A binder for this site has to solve a problem of mixed chemistry: a run of acidic residues lies beside a hydrophobic patch, with a basic tail close by. Covering the nonpolar surface must not leave the neighboring charges and backbone groups stripped of water and without partners. The target is a bacterial DUF2442 domain-containing protein, possibly just one domain of it, and the binder is a nanobody.

Target sequence: MNTAVNNEPRISAVEITDEVISATLDDGRTISVPLIWSWRLTESSVEQRNNYEIIGNGIGIHWPDIDEDISAEGMLYGVPAQRSRKKISA

Starting nanobody: EVQLVESGGGVVQPGGSLRLSCAASGFSLRSYYMYWYRQAAGIERELIARIKISGSTKYVDSVKGRFTISRDNSENTMYLQMNSLRAEDTGLYYCAKSEDIFDSDDPPPIWGQGTLVTVSS

A model of the two together, with the target as the first chain:
């Protein structure tokens, strides 16, 4: 088995509740972030928030119905997103 | 140390093309939201393109169909392909990195030094 050691954590499983997003990483850790840190997820239906996919062989999670992403690295080290009052159009 | 270094700017004629590069070091570019901004003289920086972790992209209307953001994760580099350039595209182009867990409306905190694009005949 050609096992290249990858120092980047990879998500193997996801659980989403009304309060948290929890990811199980391939190094054995479980990381949870509050759902309320994402306004897109907070405003979504249960069906939309459960419609996710693990992307990049575990690099992150994508919610196609609401176009929201998070990475394993973002869960470990990131800060909550802010909703700006200044206009920056996508 | 987190660094972003833009390159690829230059002088082109209207209708021409340029490809900008943003070489990232000190972090994995793939794991963060990444942005291209530009700044014309006397104007505040404006967001022109964003790429999310999934590869999902978004563009300001003035560049849609002409500019394409992309990345090469193995080279830890983001690109901006600019086609059909116009005089109003002249400006200093910056790449920027988010520190937020999710996409944010706020301008990102980490920027490169910029690369100059001049569109003139």
């Amino acid at each position: 088995m050609n096992t290249a050691v990858n120092n980047e954590p990879r998500i193997s499983a996801v659980e989403i509740t009304d309060e948290v997003i929890s990811a199980t990483l391939d190094d054995g850790r479980t990381i949870s972030v509050p759902l309320i840190w994402s306004w897109r997820l907070t405003e979504s239906s249960v069906e939309q928030r459960n419609n996710y996919e693990i992307i990049g062989n575990g690099i992150g999670i994508h919610w196609p119905d609401i176009d929201e992403d998070i990475s394993a690295e973002g869960m470990l080290y990131g800060v909550p997103a802010q909703r700006s009052r200044k206009k920056i159009s996508a | 140390e987190v660094q972003l270094v833009e390159s690829g700017g230059g002088v082109v004629q209207p209708g021409g093309s340029l490809r900008l590069s943003c070489a990232a070091s000190g972090f994995s570019l793939r794991s963060y939201y990444m942005y291209w901004y530009r700044q014309a003289a006397g104007i505040e920086r404006e967001l022109i393109a964003r790429i999310k972790i999934s590869g999902s992209t978004k563009y300001v209307d003035s560049v849609k169909g002409r500019f394409t953001i992309s990345r090469d994760n193995s080279e830890n580099t983001m690109y901006l392909q600019m086609n059909s350039l116009r005089a109003e595209d002249t400006g200093l182009y910056y790449c920027a990195k988010s520190e937020d867990i999710f996409d944010s409306d706020d301008p990102p905190p980490i920027w490169g030094q910029g690369t100059l694009v001049t569109v003139s005949s």

Every structure and every verdict on binding here is predicted by computation, and none has been measured. Numbering runs sequentially along each chain, not by an antibody scheme. Target residues are always identified as such, and all others belong to the nanobody.

In the starting model, CDR1 lies against target I59, S71 and E73. CDR2 meets the acidic run, where K52 forms a salt bridge with target D67, and I53 and S54 hydrogen-bond to target D69. CDR3 sets I101 and F102 on the hydrophobic patch around target W37 and I70, pairs D103 with target R40, and continues along the tail. This design is the first running best. Each trial starts from the running best, and its mutations are carried forward only if it ranks better.

Trial 1 combines L29F in CDR1 with E99L and P109L in CDR3, and ranks about the same as the running best. Positions 29 and 109 have no steady contact with the target before or after. E99 makes a backbone hydrogen bond with target V79, whereas L99 here only grazes target G78 and V79. F102 picks up packing on target I21 and V33, but the changes bring no net gain.

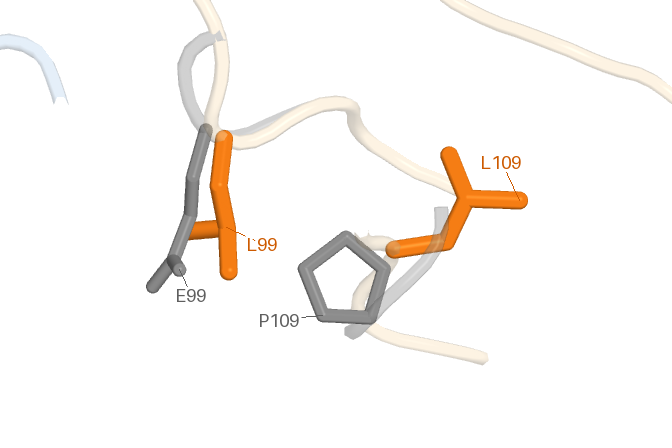
E99L and P109L, with no target residue near enough to draw; in the close-ups, old side chains are gray, new ones orange and target residues blue. Here and below, any dashes link polar atoms that lie close in one sampled model; the text follows the consensus of the predictions, so the two can differ.

In trial 2, D100E in CDR3 leaves the ranking essentially unchanged. The aspartate rests against target A81, and the glutamate, one methylene longer, also reaches target V79. The charge is the same, and the extra touch seems to be worth little.

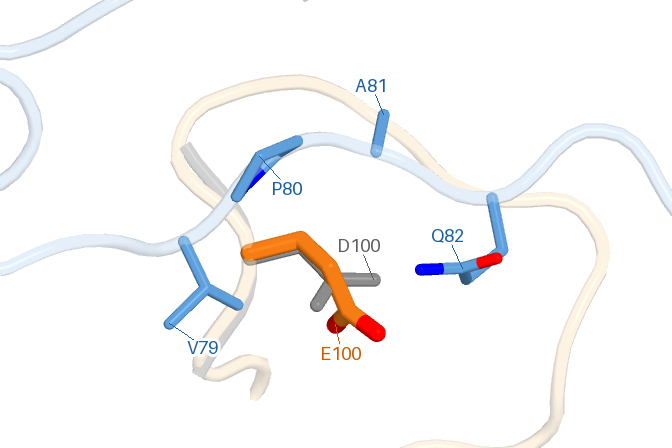
D100E beside target V79, P80, A81 and Q82.

Trial 3 makes S54D in CDR2 with D103F and D105W in CDR3, and ranks far worse. The variant cannot be placed reliably on the target, so only the old contacts offer clues. S54 hydrogen-bonds to target D69, where an aspartate would set one negative charge against another. Phenylalanine cannot replace the salt bridge from D103 to target R40, and tryptophan adds bulk where D105 meets target Q82 and R83. Any of these could contribute.

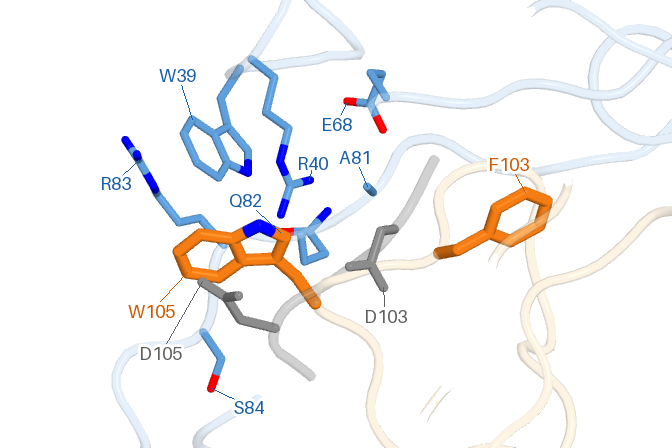
D103F and D105W, laid onto the earlier design's pose, with target W39, R40, E68 and A81 through S84.

Trial 4, with L29I, S56R in CDR2 and D103E, ranks level with the running best. Position 29 remains out of contact. Arginine turns the hydrogen bond from S56 to target D67 into a salt bridge, and E103 keeps the pairing with target R40. Salt bridges near solvent often yield little, because both charges give up some water to form them.

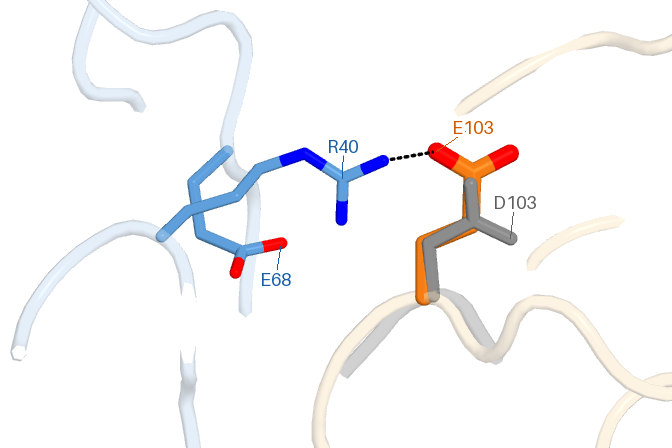
D103E with target R40 and E68.

Trial 5 joins S56R and D103E to I101V, and again the ranking holds steady. R56 pairs with target D67 and also contacts target H62, while E103 still meets target R40. Valine, a carbon shorter than isoleucine, loses target V33 but keeps the rest of the packing and the backbone hydrogen bond to target V79. F102 now touches target I21 and V33, perhaps making up the difference.

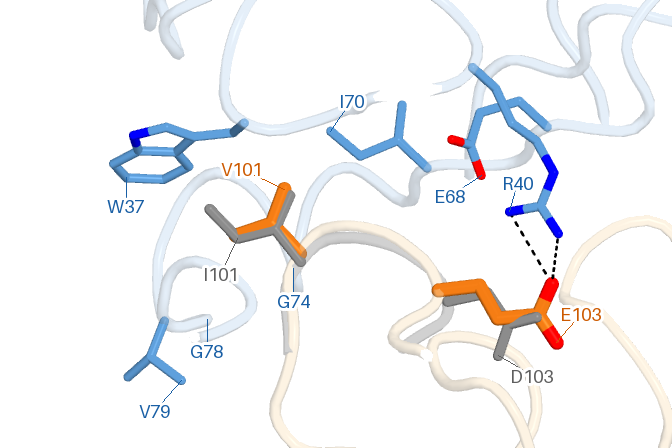
I101V and D103E among target W37, R40, E68, I70, G74, G78 and V79.

The CDR2 mutations S54W and K58Y rank worse in trial 6. Neither residue at position 58 has a steady target contact. W54 packs against target I55 and H62 and retains the backbone hydrogen bond to target D69, but the bond from the serine hydroxyl is gone. Both replacements of S54 have now appeared in poorer designs, which suggests that a small hydrogen-bond donor suits this spot, though neither is tested alone.

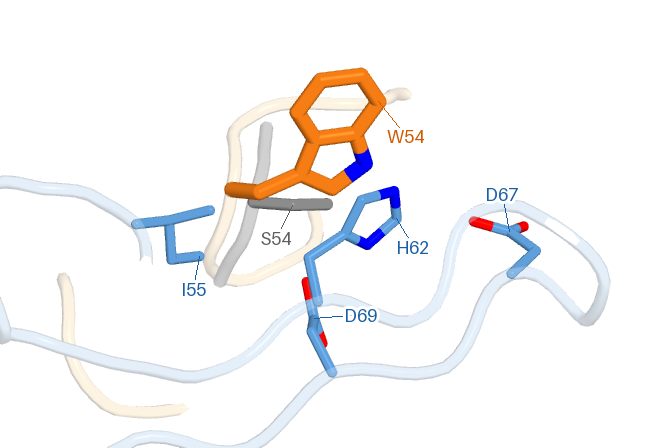
S54W near target I55, H62, D67 and D69.

Trial 7 brings R30Y in CDR1 together with D103E and D105Q, and ranks neither better nor worse. R30 lies against target I59, which the tyrosine only brushes. E103 preserves the salt bridge to target R40. Q105 gives up the backbone hydrogen bond to target Q82 and shifts from target R83 to R85, so the exact arrangement along the tail appears negotiable.

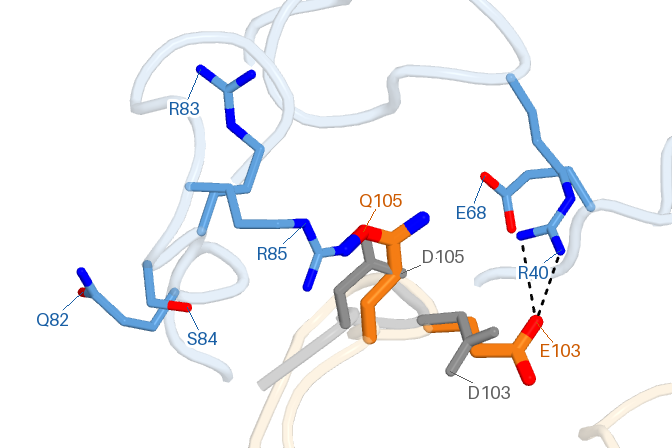
D103E and D105Q with target R40, E68 and Q82 through R85.

With R30Q, I101F and D103P, trial 8 ranks worse. Q30 still touches target I59. F101 keeps the backbone bond to target V79 and reaches target M75, but no longer packs against target I70, G78 or V79, as though the flat ring fits less well than a branched chain. P103 forfeits the salt bridge to target R40, and S54 loses contact with target H62. This trial alone cannot divide the blame.

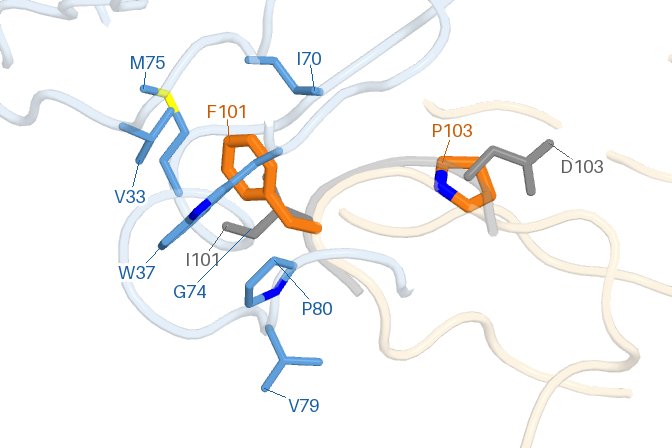
I101F and D103P, shown with target V33, W37, I70, G74, M75, V79 and P80.

Trial 9 tests E99L by itself, and it ranks about the same. Both residues make the backbone hydrogen bond with target V79. A contact made through the main chain can survive even a swap from charged to nonpolar, which probably explains the indifference.

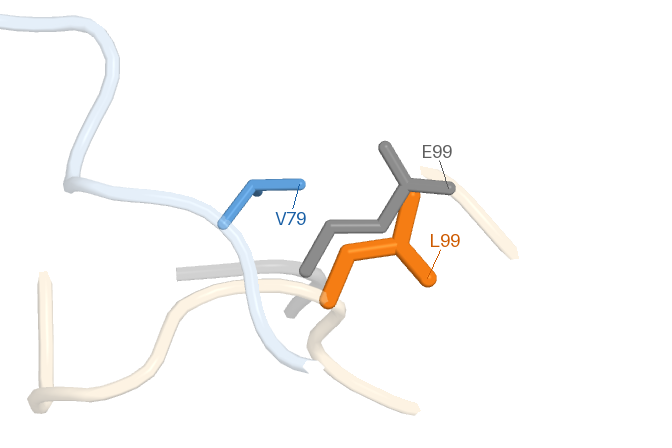
E99L next to target V79.

Trial 10 makes the single CDR1 mutation Y32W, which ranks better. The tyrosine contacts only target E73, through a hydrogen bond and packing. Tryptophan keeps both and spreads across target G74, Y77 and G78. Its indole offers an NH donor on a larger ring system, so it plausibly satisfies the polar partner while covering more surface. Elsewhere, the S28 backbone gains a hydrogen bond to target E73, and F102 reaches target I21 and V33. Y32W is carried forward.

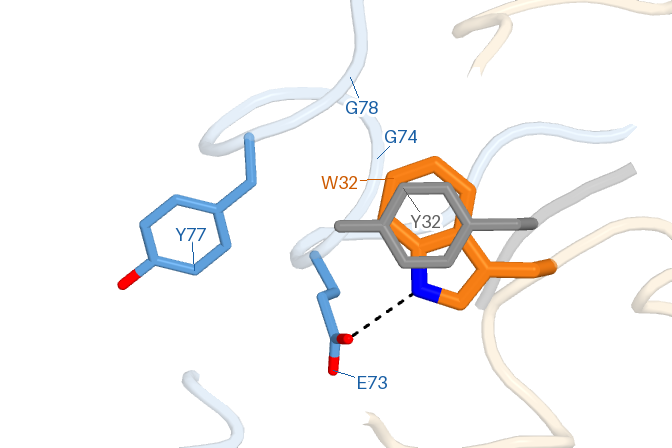
Y32W against target E73, G74, Y77 and G78.

Trial 11 pairs G26L with W32H, both in CDR1, and ranks worse than the new running best. Position 26 makes no steady contact either way. Histidine still touches target E73 but loses the hydrogen bond and the reach to target G74, Y77 and G78. Contacts from S28, D100 and F102 also drop away. The smaller ring is the likelier cause, although replacing a glycine can alter a loop without touching the target.

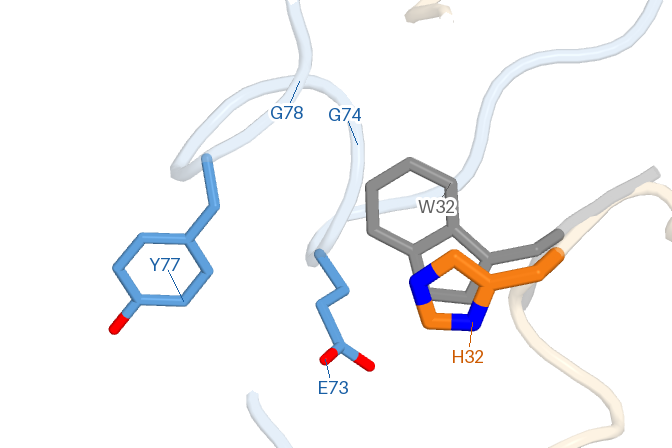
W32H with target E73, G74, Y77 and G78.

In trial 12, the CDR3 mutations D106E and P108N rank better. D106 only skims target Q82 in the running best, whereas E106 rests on target S84. Position 108 has no steady contact before or after. Nearby, target R40 gains a hydrogen bond from the D103 backbone and a salt bridge from D105. F102 trades target I21 and V33 for target D69, and S28 loses its bond to target E73. Removing a proline may let the loop settle differently, but neither mutation is isolated. Both join Y32W in the running best.

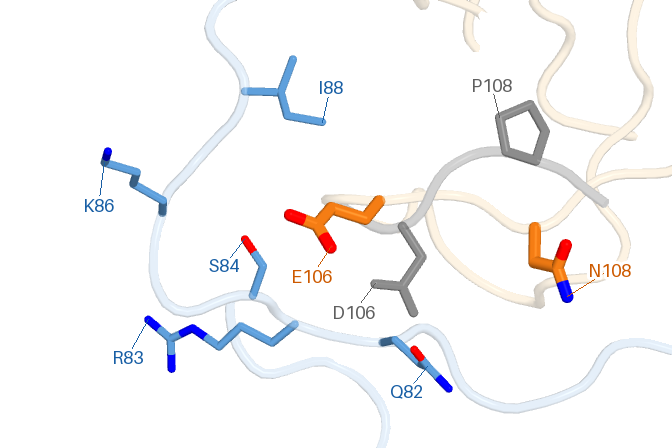
D106E and P108N, shown with target Q82, R83, S84, K86 and I88.

Trial 13 introduces R30E, Y33I and E106R, and ranks on a par with the running best. E30 keeps the contact with target I59 and removes a positive charge from beside target R10. I33 loses the tyrosine's packing and hydrogen bond at target D69, and R106 makes only glancing contact with target R83 and R85. The new bonds to target R40 disappear, while R50 gains a salt bridge with target D67. Gains and losses may cancel, so this does not show that Y33 is dispensable.

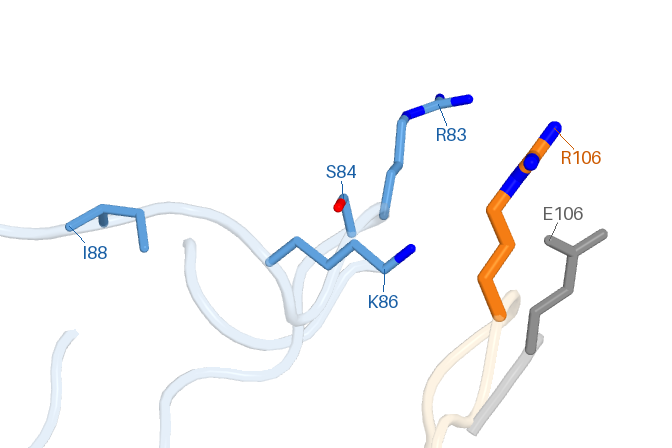
E106R near target R83, S84, K86 and I88.

W32P and E106K make up trial 14, which ranks far worse. Proline touches target I70 but has none of the tryptophan's contacts, and its neighbors suffer too: S31 loses target S71 and E73, and Y33 stops packing against target D69. Proline lacks a backbone NH and restricts the chain, so it may distort CDR1. K106 loses target S84, but a positive residue is tolerated there in trial 13, which points toward W32P as the main cause.

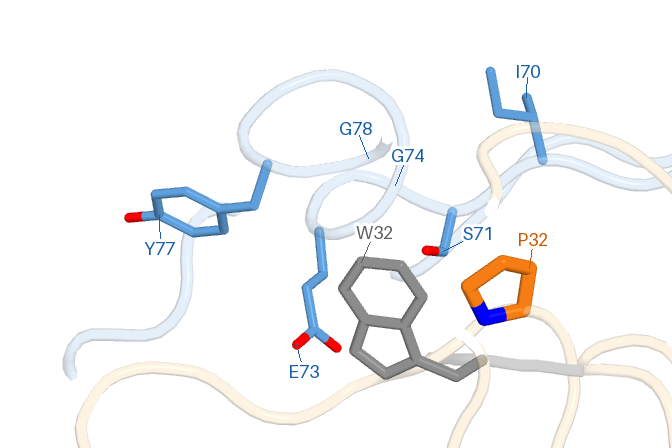
W32P with target I70, S71, E73, G74, Y77 and G78.

Trial 15 combines S56R, I101V and P109L, and the design ranks better. S56 by now hardly reaches target D67, whereas R56 packs against it and forms a salt bridge. V101 keeps target W37, G74 and G78 and the backbone bond to target V79, exchanging packing on target I70 and V79 for target M75. Position 109 stays out of contact. S28 and Y33 regain hydrogen bonds to target E73 and E68, respectively, while the extra bonds to target R40 are lost.

All three mutations have appeared in neutral trials, so the benefit may depend on their combination or on the mutations adopted since. The contacts do not settle which. All three are carried forward.

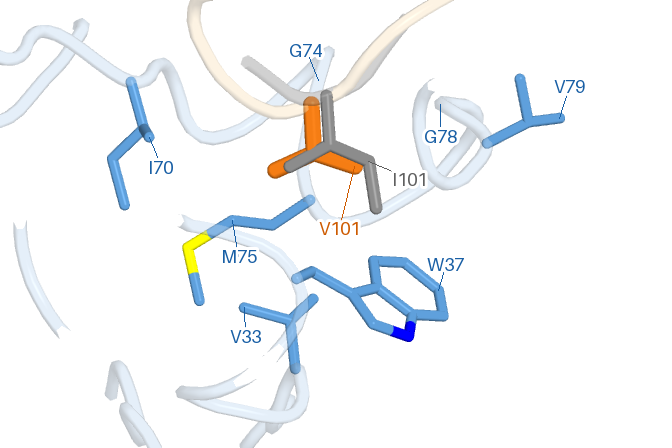
I101V among target V33, W37, I70, G74, M75, G78 and V79.

On its own in trial 16, the CDR1 mutation S31Y ranks worse. Tyrosine keeps the serine's backbone bond to target S71 and its contact with target E73, and adds packing against target E8 and I59. Around it, R30 gains a salt bridge with target E8 but approaches the like charge of target R10, S28 loses its bond to target E73, and S54 leaves target H62. The bulky ring seems to win its contacts by disturbing others.

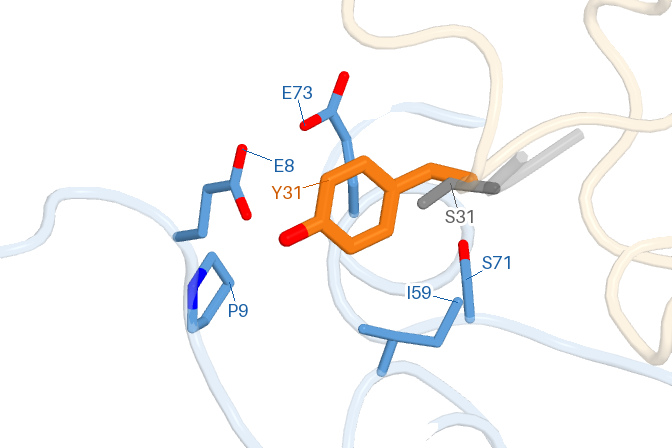
S31Y beside target E8, P9, I59, S71 and E73.

Trial 17 applies E99L to the current running best, with no real change in rank. As in trial 9, the backbone hydrogen bond to target V79 persists, and the side chain appears to matter little.

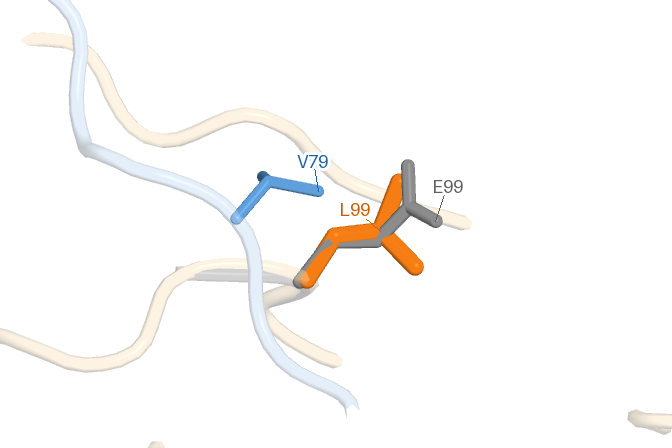
E99L with target V79.

In trial 18, D103P ranks about even with the running best. D103 forms a salt bridge with target R40 and a backbone hydrogen bond to target E68, but also sits near that glutamate's negative charge. Proline has no steady contact, so lost attraction may be offset by relieved repulsion. V101 shifts from target G74 and M75 to target I70, and F102 loses target V33. This tolerance makes I101F the stronger suspect in trial 8, although the surrounding sequence differs.

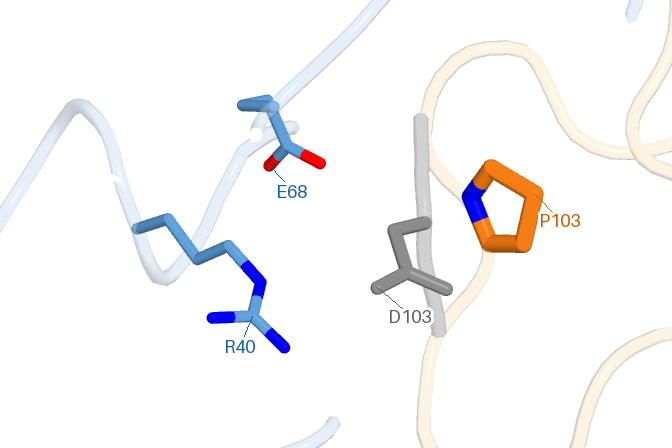
D103P near target R40 and E68.

The best design overall is the one from trial 15, carrying Y32W, S56R, I101V, D106E, P108N and P109L. It ranks far better than the start, and its interface is predicted with confidence.

Final nanobody: EVQLVESGGGVVQPGGSLRLSCAASGFSLRSWYMYWYRQAAGIERELIARIKISGRTKYVDSVKGRFTISRDNSENTMYLQMNSLRAEDTGLYYCAKSEDVFDSDEPNLIWGQGTLVTVSS

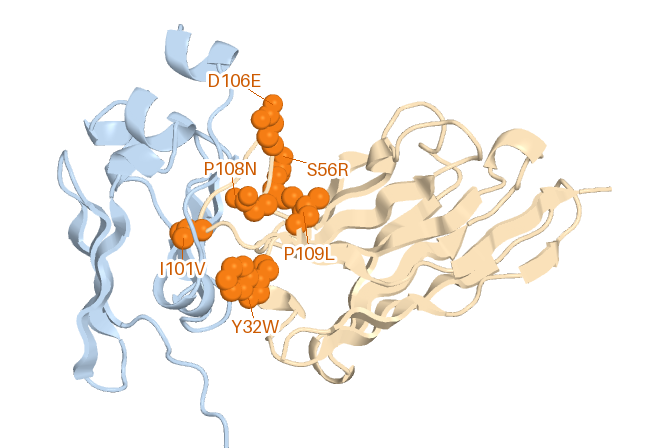
The whole final complex, with the target pale blue, the nanobody pale orange and the side chains that differ from the start as orange spheres.

For this target, the predictions favor a broad aromatic hydrogen-bond donor at position 32. Tryptophan bonds to target E73 while covering target G74, Y77 and G78, and it is the only improvement traced to a single mutation. On the hydrophobic patch around target W37, they favor a branched aliphatic residue at 101, valine or isoleucine, beside F102, which packs widely but is never varied.

Along the acidic run, the favored partners are donors and positive charges: Y33 and a small S54 toward target E68 and D69, and K52 and R56 toward target D67. Backbone hydrogen bonds from positions 31, 53, 54, 99 and 101 complete the modelled interface. The side chains at 99 and 103 allow more freedom, and E106 and N108 are supported only as a pair.

The predictions argue against tyrosine at 31 and, less directly because other mutations came along, against histidine or proline at 32, an acidic or bulky residue at 54, and phenylalanine at 101. Added bulk is favored where it covers new target surface while leaving the neighboring hydrogen bonds in place.